Student: Which surface of the target does the binder cover?

Tutor: The target is a cupin domain-containing protein from Gammaproteobacteria, and the surface in question spans several strands, nearby loops and a bit of helix. All the structures and binding effects we discuss are inferred by computation, not observed.

Student: Here is the target sequence: MPVKHIFSFDSLQNQAGQSVTAPAEVMLGGNPVTTDWPAFDSADGRVSIGIWESEEYHKIKQHPNEMEYCYILEGTVRISDKEGNSQEFSQGQAFIVQPGFDGVWESLGKVRKHYIICQCN

And here is the starting design, an 85-residue helical minibinder: SNRERFERLLDEHFSPETAREIKRFVRRLLRQGGLTPQEAVAGLLRVLRAAAARDGIPSDVFAEIGMAAYFMVKRYYDELERAAQ

Structure prediction before any mutation:
Amino acid sequence: MPVKHIFSFDSLQNQAGQSVTAPAEVMLGGNPVTTDWPAFDSADGRVSIGIWESEEYHKIKQHPNEMEYCYILEGTVRISDKEGNSQEFSQGQAFIVQPGFDGVWESLGKVRKHYIICQCN
Amino acid sequence: SNRERFERLLDEHFSPETAREIKRFVRRLLRQGGLTPQEAVAGLLRVLRAAAARDGIPSDVFAEIGMAAYFMVKRYYDELERAAQ
């Protein structure tokens, strides 16, 4: 029997997930259709937690007022800023997109991650 | 500079005529009043997508060109905003 007020991510593994299509205005290449498995959404809408998965995917990413914690479960992500800096993160690595980030997210082939998104305004 | 990188990518991957047309479009786009940065990016990406489809630009190459275009436009508007303060 599940423990009260505990939600296991294992319960998401058998679900099809929700298709989300990125707007053309932010897409730079790849497949704009991604898959989301929401695990938790706070009642005030300020916290979202789940699993996300994409194929090859290159998009403009702007986080003026939110932070995002990403833990990479599979694949490689490249994060780039307007100054020409970039970093790559692969399976088992984690990073935080801090409020004010303006740059580009690139899934270099298939990527799956845990995410926590918090509004910071 | 972000503009120089963008123009180098255009010259590398498009015909000289197409690259010249895109550069001309960029000059008009960025000097046009009344656009938000989002509108400018959307307009430029639309022109780039059409040109890339015509010239058969591979998707990974297009992503690089689009990223350079985004960063060039963003830098331009950031400079305008800073100059207005």

Each candidate is built on the best design so far, the reference, and compared with it. In which direction does A63I push binding?

Tutor: Downward, by prediction. Binder position 63, on helix 4, gains a larger, branched side chain. Neither design is placed reliably on the target, so contacts cannot explain the drop.

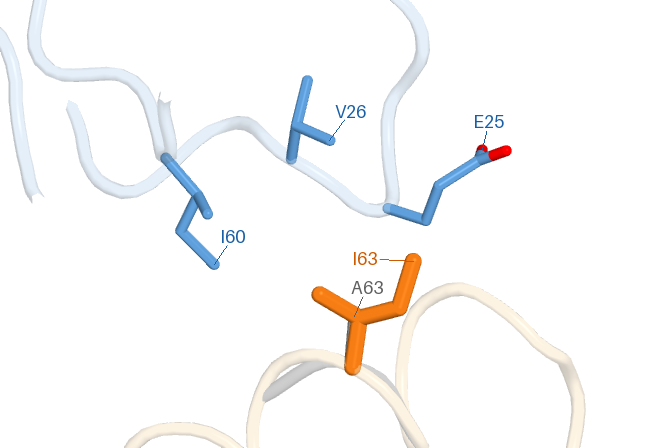
A63I is shown near target Glu25, Val26 and Ile60, with the old binder overlaid on the new pose, the old side chain gray, the new one orange and target residues blue. In every panel, a dashed line is a polar contact in that particular model; a bond that most other predictions lack is treated as absent in the text.

Student: True or false: with Y70Q, the binder no longer binds as well as the reference.

Tutor: True, it is predicted to bind less well. Helix 4 trades an aromatic ring for a flexible amide, but both placements are too uncertain to say why that matters.

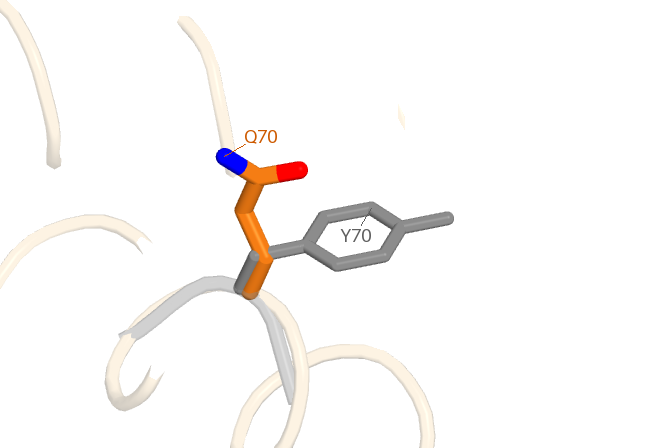
Y70Q is shown with the old binder overlaid on the new pose and no target residue close enough to draw.

Student: Does the candidate with R49D, F71Y and K74R lose affinity?

Tutor: Yes, predicted affinity is lost. A charge reverses on helix 3, while helix 4 gains a ring hydroxyl and a guanidinium group. There are no trustworthy contacts to interpret, and the start remains the reference.

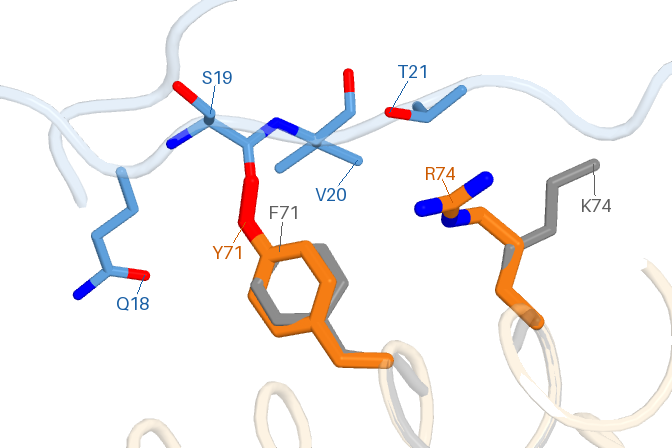
F71Y and K74R appear near target Gln18, Ser19, Val20 and Thr21, with the old binder overlaid on the new pose.

Student: In which direction do N2F, F6L and A63I push binding?

Tutor: Sharply upward in the prediction, and a definite interface emerges. On binder helix 1, Phe2 rests against target Lys82, while Leu6 makes no lasting contact. Binder Ile63 sits against target Gly29 and His58. The new hydrophobic contacts plausibly help, but A63I alone is unfavorable, so the credit belongs to the combination. All three mutations carry forward.

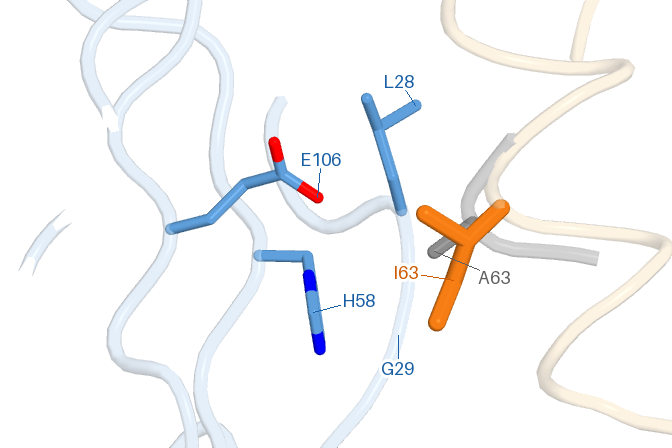
A63I is shown with target Leu28, Gly29, His58 and Glu106.

Student: True or false: with F62W, G66K and R75K, binding falls short of the reference.

Tutor: True, modelled binding is far weaker, with no reliable placement. In the reference, binder Phe62 and Gly66 only graze target Leu28, and larger side chains may crowd that spot. Binder Arg75, also on helix 4, lies against target Lys82 and forms a salt bridge with target Glu83. Lysine keeps the charge but has less reach.

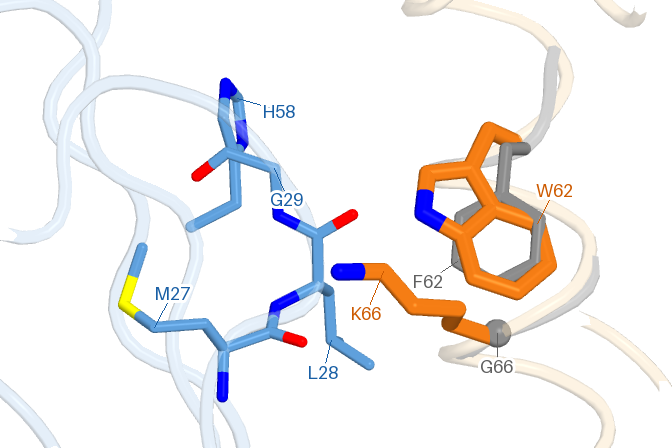
G66K and F62W are overlaid on the earlier pose near target Met27, Leu28, Gly29 and His58.

Student: Does the L45Y, F62Y and G66L candidate lose affinity?

Tutor: Yes, a large loss is predicted, and its position becomes uncertain. Binder Leu45, on helix 3, normally nestles against target Leu28, which binder positions 62 and 66 also brush. Every mutation adds bulk around that leucine, so crowding is again a reasonable guess.

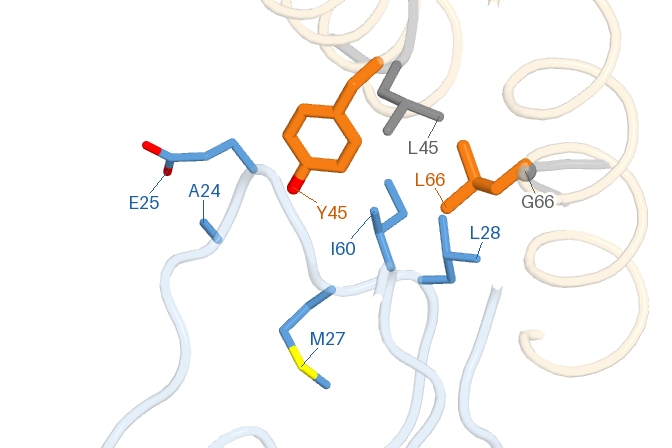
L45Y and G66L are overlaid on the earlier pose near target Ala24, Glu25, Met27, Leu28 and Ile60.

Student: Which way does K74R alone push binding?

Tutor: Upward, the prediction says. Binder Lys74 forms a salt bridge with target Asp102, and arginine keeps it, although it comes near the like charge of target Lys82. Its broad guanidinium may engage the carboxylate well enough to outweigh that repulsion. K74R joins the reference.

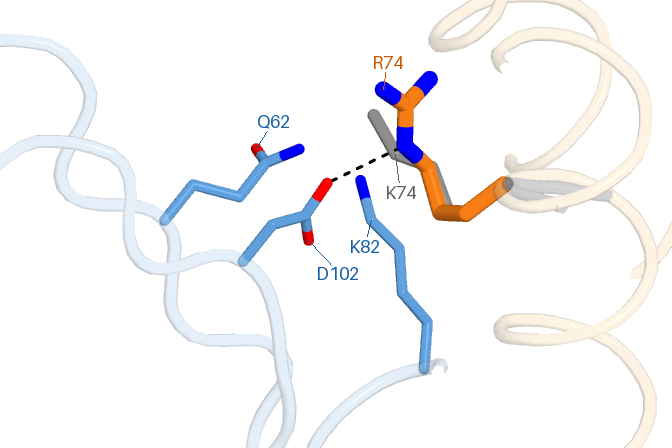
K74R is shown with target Gln62, Lys82 and Asp102.

Student: True or false: with F62M, F71N and R75F, the binder no longer holds on as well.

Tutor: True, it is expected to bind far less well and has no dependable pose. In the reference, binder Phe71 covers target Ser80, Asp81, Lys82, Gly103 and Val104, a patch that small, polar asparagine probably cannot fill. Binder Arg75 pairs with target Glu83 and hydrogen-bonds to the backbone of target Lys82; phenylalanine's side chain can do neither. These effects cannot be separated from that of F62M.

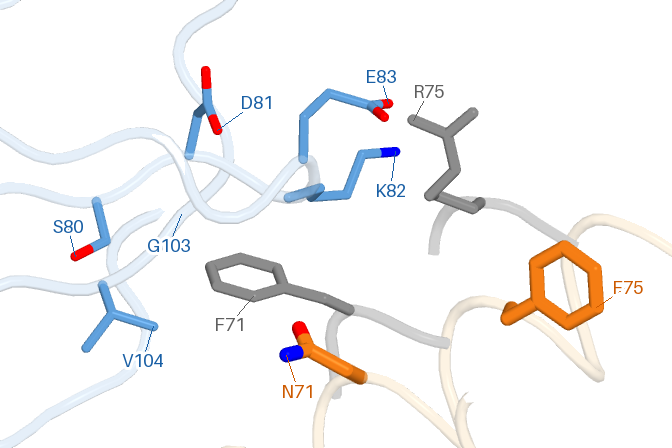
F71N and R75F are shown with target Ser80 through Glu83, Gly103 and Val104.

Student: Does the candidate carrying F2L, L45V and R49N lose affinity?

Tutor: Yes, computed affinity falls steeply, leaving no clear binding mode. Each mutation shrinks a contacting side chain. In the reference, binder Phe2 meets target Lys82, binder Leu45 meets target Leu28, and binder Arg49 hydrogen-bonds to the backbone of target Ala24 and Met27. The replacements may fall short of those partners.

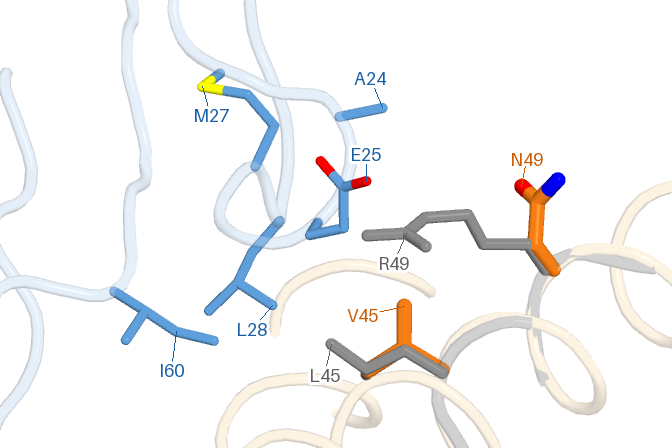
L45V and R49N are overlaid on the earlier pose near target Ala24, Glu25, Met27, Leu28 and Ile60.

Student: In which direction does R31P push binding?

Tutor: Nowhere; predicted binding stays about where it is. Neither arginine nor proline keeps contact with the target from this binder loop, which seems to tolerate proline's rigid backbone. The reference is unchanged.

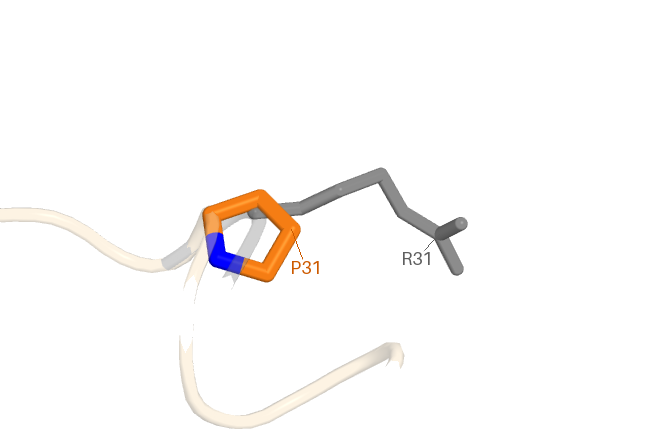
R31P is shown with no target residue near enough to draw.

Student: True or false: with F2I, F62M and F71G, the binder no longer binds as well as the reference.

Tutor: True, predicted binding is much weaker, and the binder finds no settled position. Glycine leaves no side chain on the patch that binder Phe71 covers, while the rings beside target Lys82 and Leu28 become aliphatic chains. Lost packing is the likely cause, though no single mutation can be blamed.

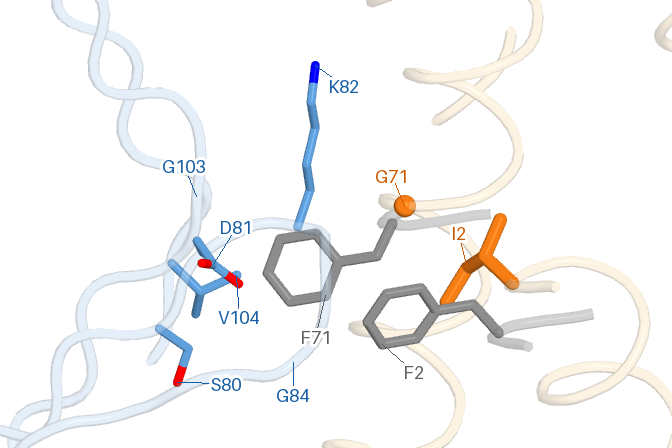
F71G and F2I are shown with target Ser80, Asp81, Lys82, Gly84, Gly103 and Val104.

Student: Does the R20E, R31P and D60S candidate lose affinity?

Tutor: No, it gains predicted affinity. These binder positions, on helix 2, the loop and helix 4, have no persistent target contact before or after. Binder Arg75 even loses its hydrogen bond to the backbone of target Lys82, so contacts do not explain the gain. All three mutations are kept.

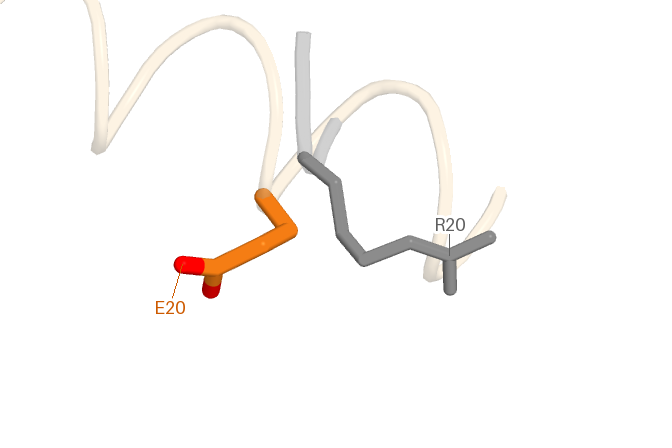
R20E is shown with no target residue close enough to appear.

Student: Which way do L45Y, F71D and R75V push binding?

Tutor: Far downward in the prediction, with no convincing placement. Aspartate puts a negative charge where binder Phe71 lies against target Asp81 and its neighbors. Valine cannot keep the salt bridge to target Glu83, and tyrosine may crowd target Leu28. Any of these could contribute.

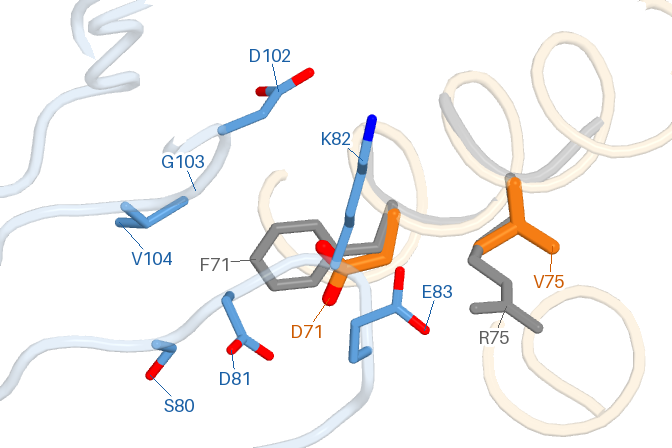
F71D and R75V are overlaid on the earlier pose near target Ser80 through Glu83 and Asp102 through Val104.

Student: True or false: with R49N, F62N and Y70K, binding falls below the reference.

Tutor: True, computed binding is far poorer, and the pose is unclear. In the reference, binder Tyr70 rests on target Ile60 and Asp102 and hydrogen-bonds to target Gln62 and Asp102. Lysine might pair with the aspartate but lacks the ring. The asparagines probably also give up binder Arg49's backbone bonds and Phe62's light touch on target Leu28.

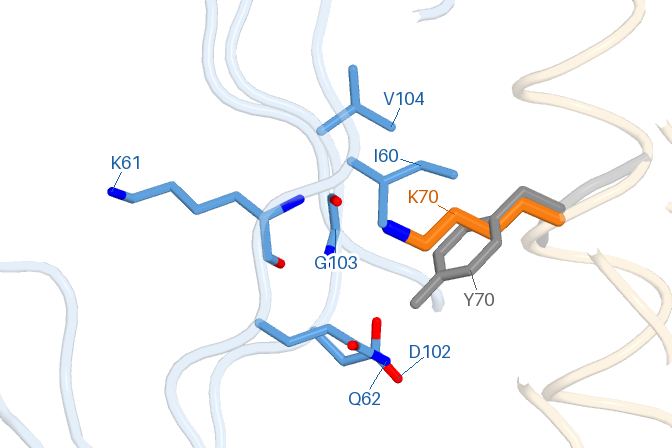
Y70K is overlaid on the earlier pose near target Ile60 through Gln62 and Asp102 through Val104.

Student: Does the candidate with I63R, F71L and R74Y lose affinity?

Tutor: Yes, much predicted affinity is lost, although an interface remains. Binder Arg63 gains a salt bridge to target Glu56 and a hydrogen bond to His58, but leaves Gly29. Binder Leu71 touches target Lys82 and Gly84, abandoning most of phenylalanine's patch. Binder Tyr74 swaps the salt bridge with target Asp102 for a hydrogen bond.

Elsewhere, contacts appear, including binder Gln38 with target Asp102, while binder Phe2, Met67 and Tyr70 lose target Lys82, Glu106 and Gln62, respectively. The new contacts apparently cannot make up for the old.

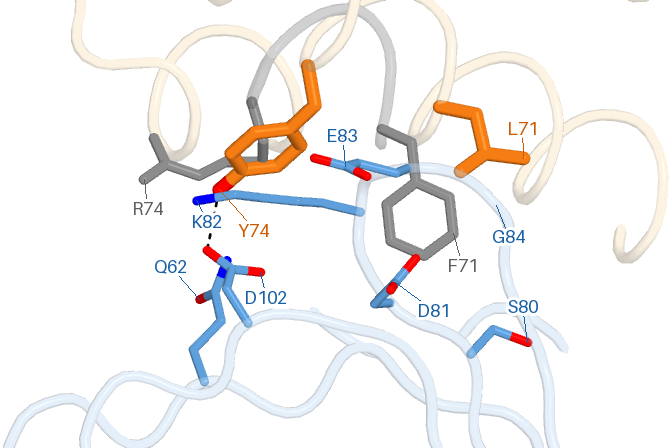
F71L and R74Y are shown with target Gln62, Ser80 through Gly84 and Asp102.

Student: In which direction do F62W, Y70F and F71N push binding?

Tutor: Steeply downward, by prediction, leaving no firm pose. Binder position 70 loses the hydroxyl that can bond to target Gln62 and Asp102, position 71 loses its ring, and position 62 grows beside target Leu28. Since F71N also appears in an earlier large loss, the hydroxyl's own worth stays unknown.

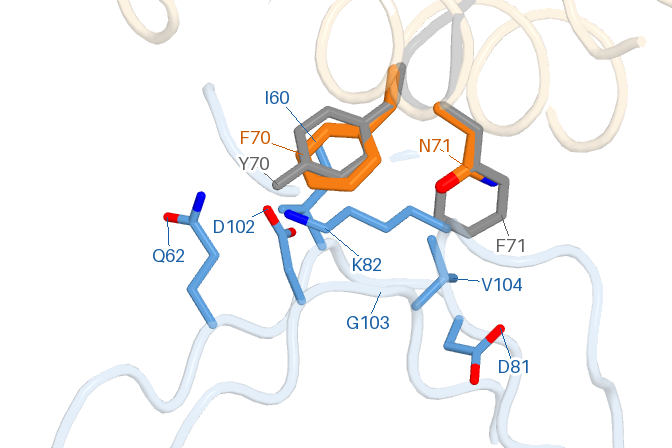
Y70F and F71N are overlaid on the earlier pose near target Ile60, Gln62, Asp81, Lys82 and Asp102 through Val104.

Student: True or false: with R49N alone, the binder no longer binds as well.

Tutor: True, it is predicted to bind far less well, and its placement becomes unreliable. Asparagine can donate hydrogen bonds, but is probably too short to reach the backbone of target Ala24 and Met27 as arginine does. This mutation could account for the earlier losses that include it, though its companions may matter too.

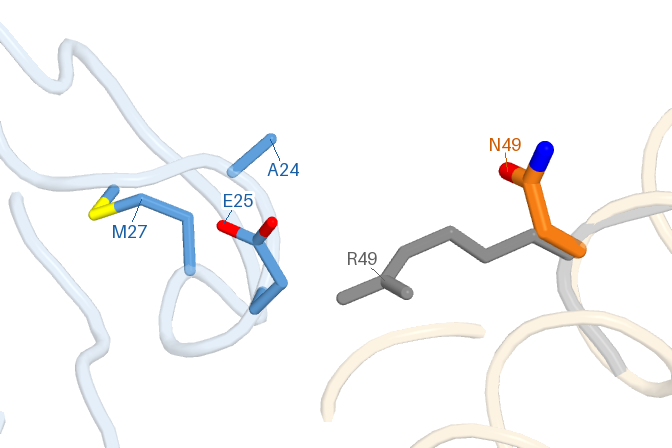
R49N is overlaid on the earlier pose near target Ala24, Glu25 and Met27.

Student: Does the F71E candidate lose affinity?

Tutor: Yes, modelled affinity drops sharply, with no definite interface. A carboxylate replaces the ring lying across target Ser80 through Lys82, Gly103 and Val104. Burying a charge near target Asp81 is probably costly, but candidates with asparagine, glycine or leucine here also fare badly, so lost ring packing may be the common thread.

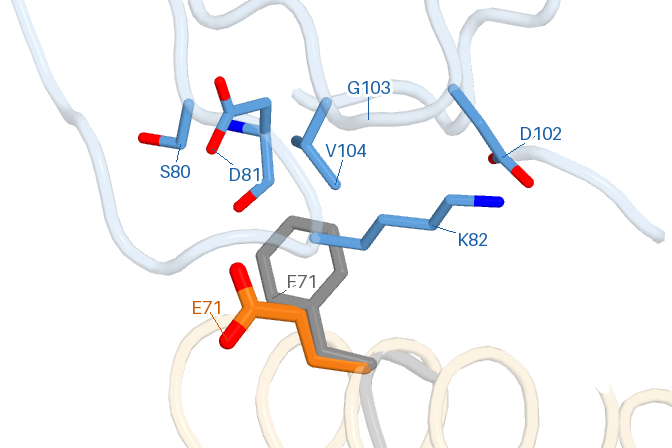
F71E is overlaid on the earlier pose near target Ser80 through Lys82 and Asp102 through Val104.

Student: Which design is best overall?

Tutor: The one carrying N2F, F6L, R20E, R31P, D60S, A63I and K74R. It is predicted to bind far better than the start, with a confidently modelled interface. Its sequence is: SFRERLERLLDEHFSPETAEEIKRFVRRLLPQGGLTPQEAVAGLLRVLRAAAARDGIPSSVFIEIGMAAYFMVRRYYDELERAAQ

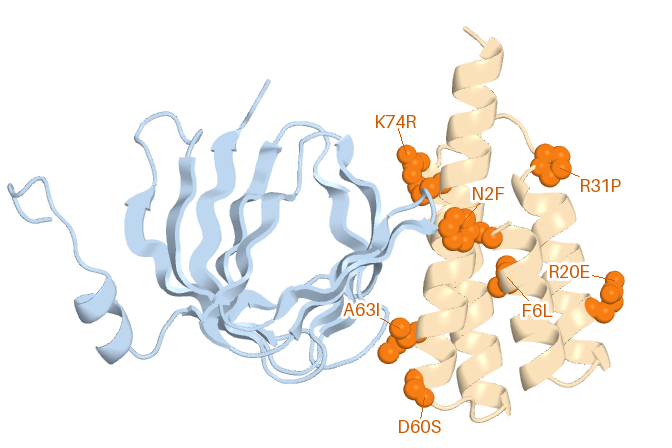
The final complex is shown with the target pale blue, the binder pale orange and side chains that differ from the start as orange spheres.

Student: What does this target want from a binder?

Tutor: The predictions favor an interface carried mainly by binder helix 4, with support from helices 3 and 1. Single mutations give the clearest evidence: a phenylalanine ring at binder position 71, a long arginine at 49 reaching the target backbone, and arginine over lysine at 74, facing target Asp102.

Less directly, they favor binder Tyr70 for packing and hydrogen bonding, Arg75 for pairing with target Glu83, and hydrophobic Phe2, Leu45 and Ile63. Binder Met67 lies on target Val104 and Glu106, and binder Asp78 forms a salt bridge with target Lys82, but no candidate varies either.

The predictions argue against shortening binder Arg49 or putting an acidic side chain at 71. More tentatively, since those mutations come in groups, they also disfavor small side chains at 71 and extra bulk at binder positions 45, 62 and 66, around target Leu28.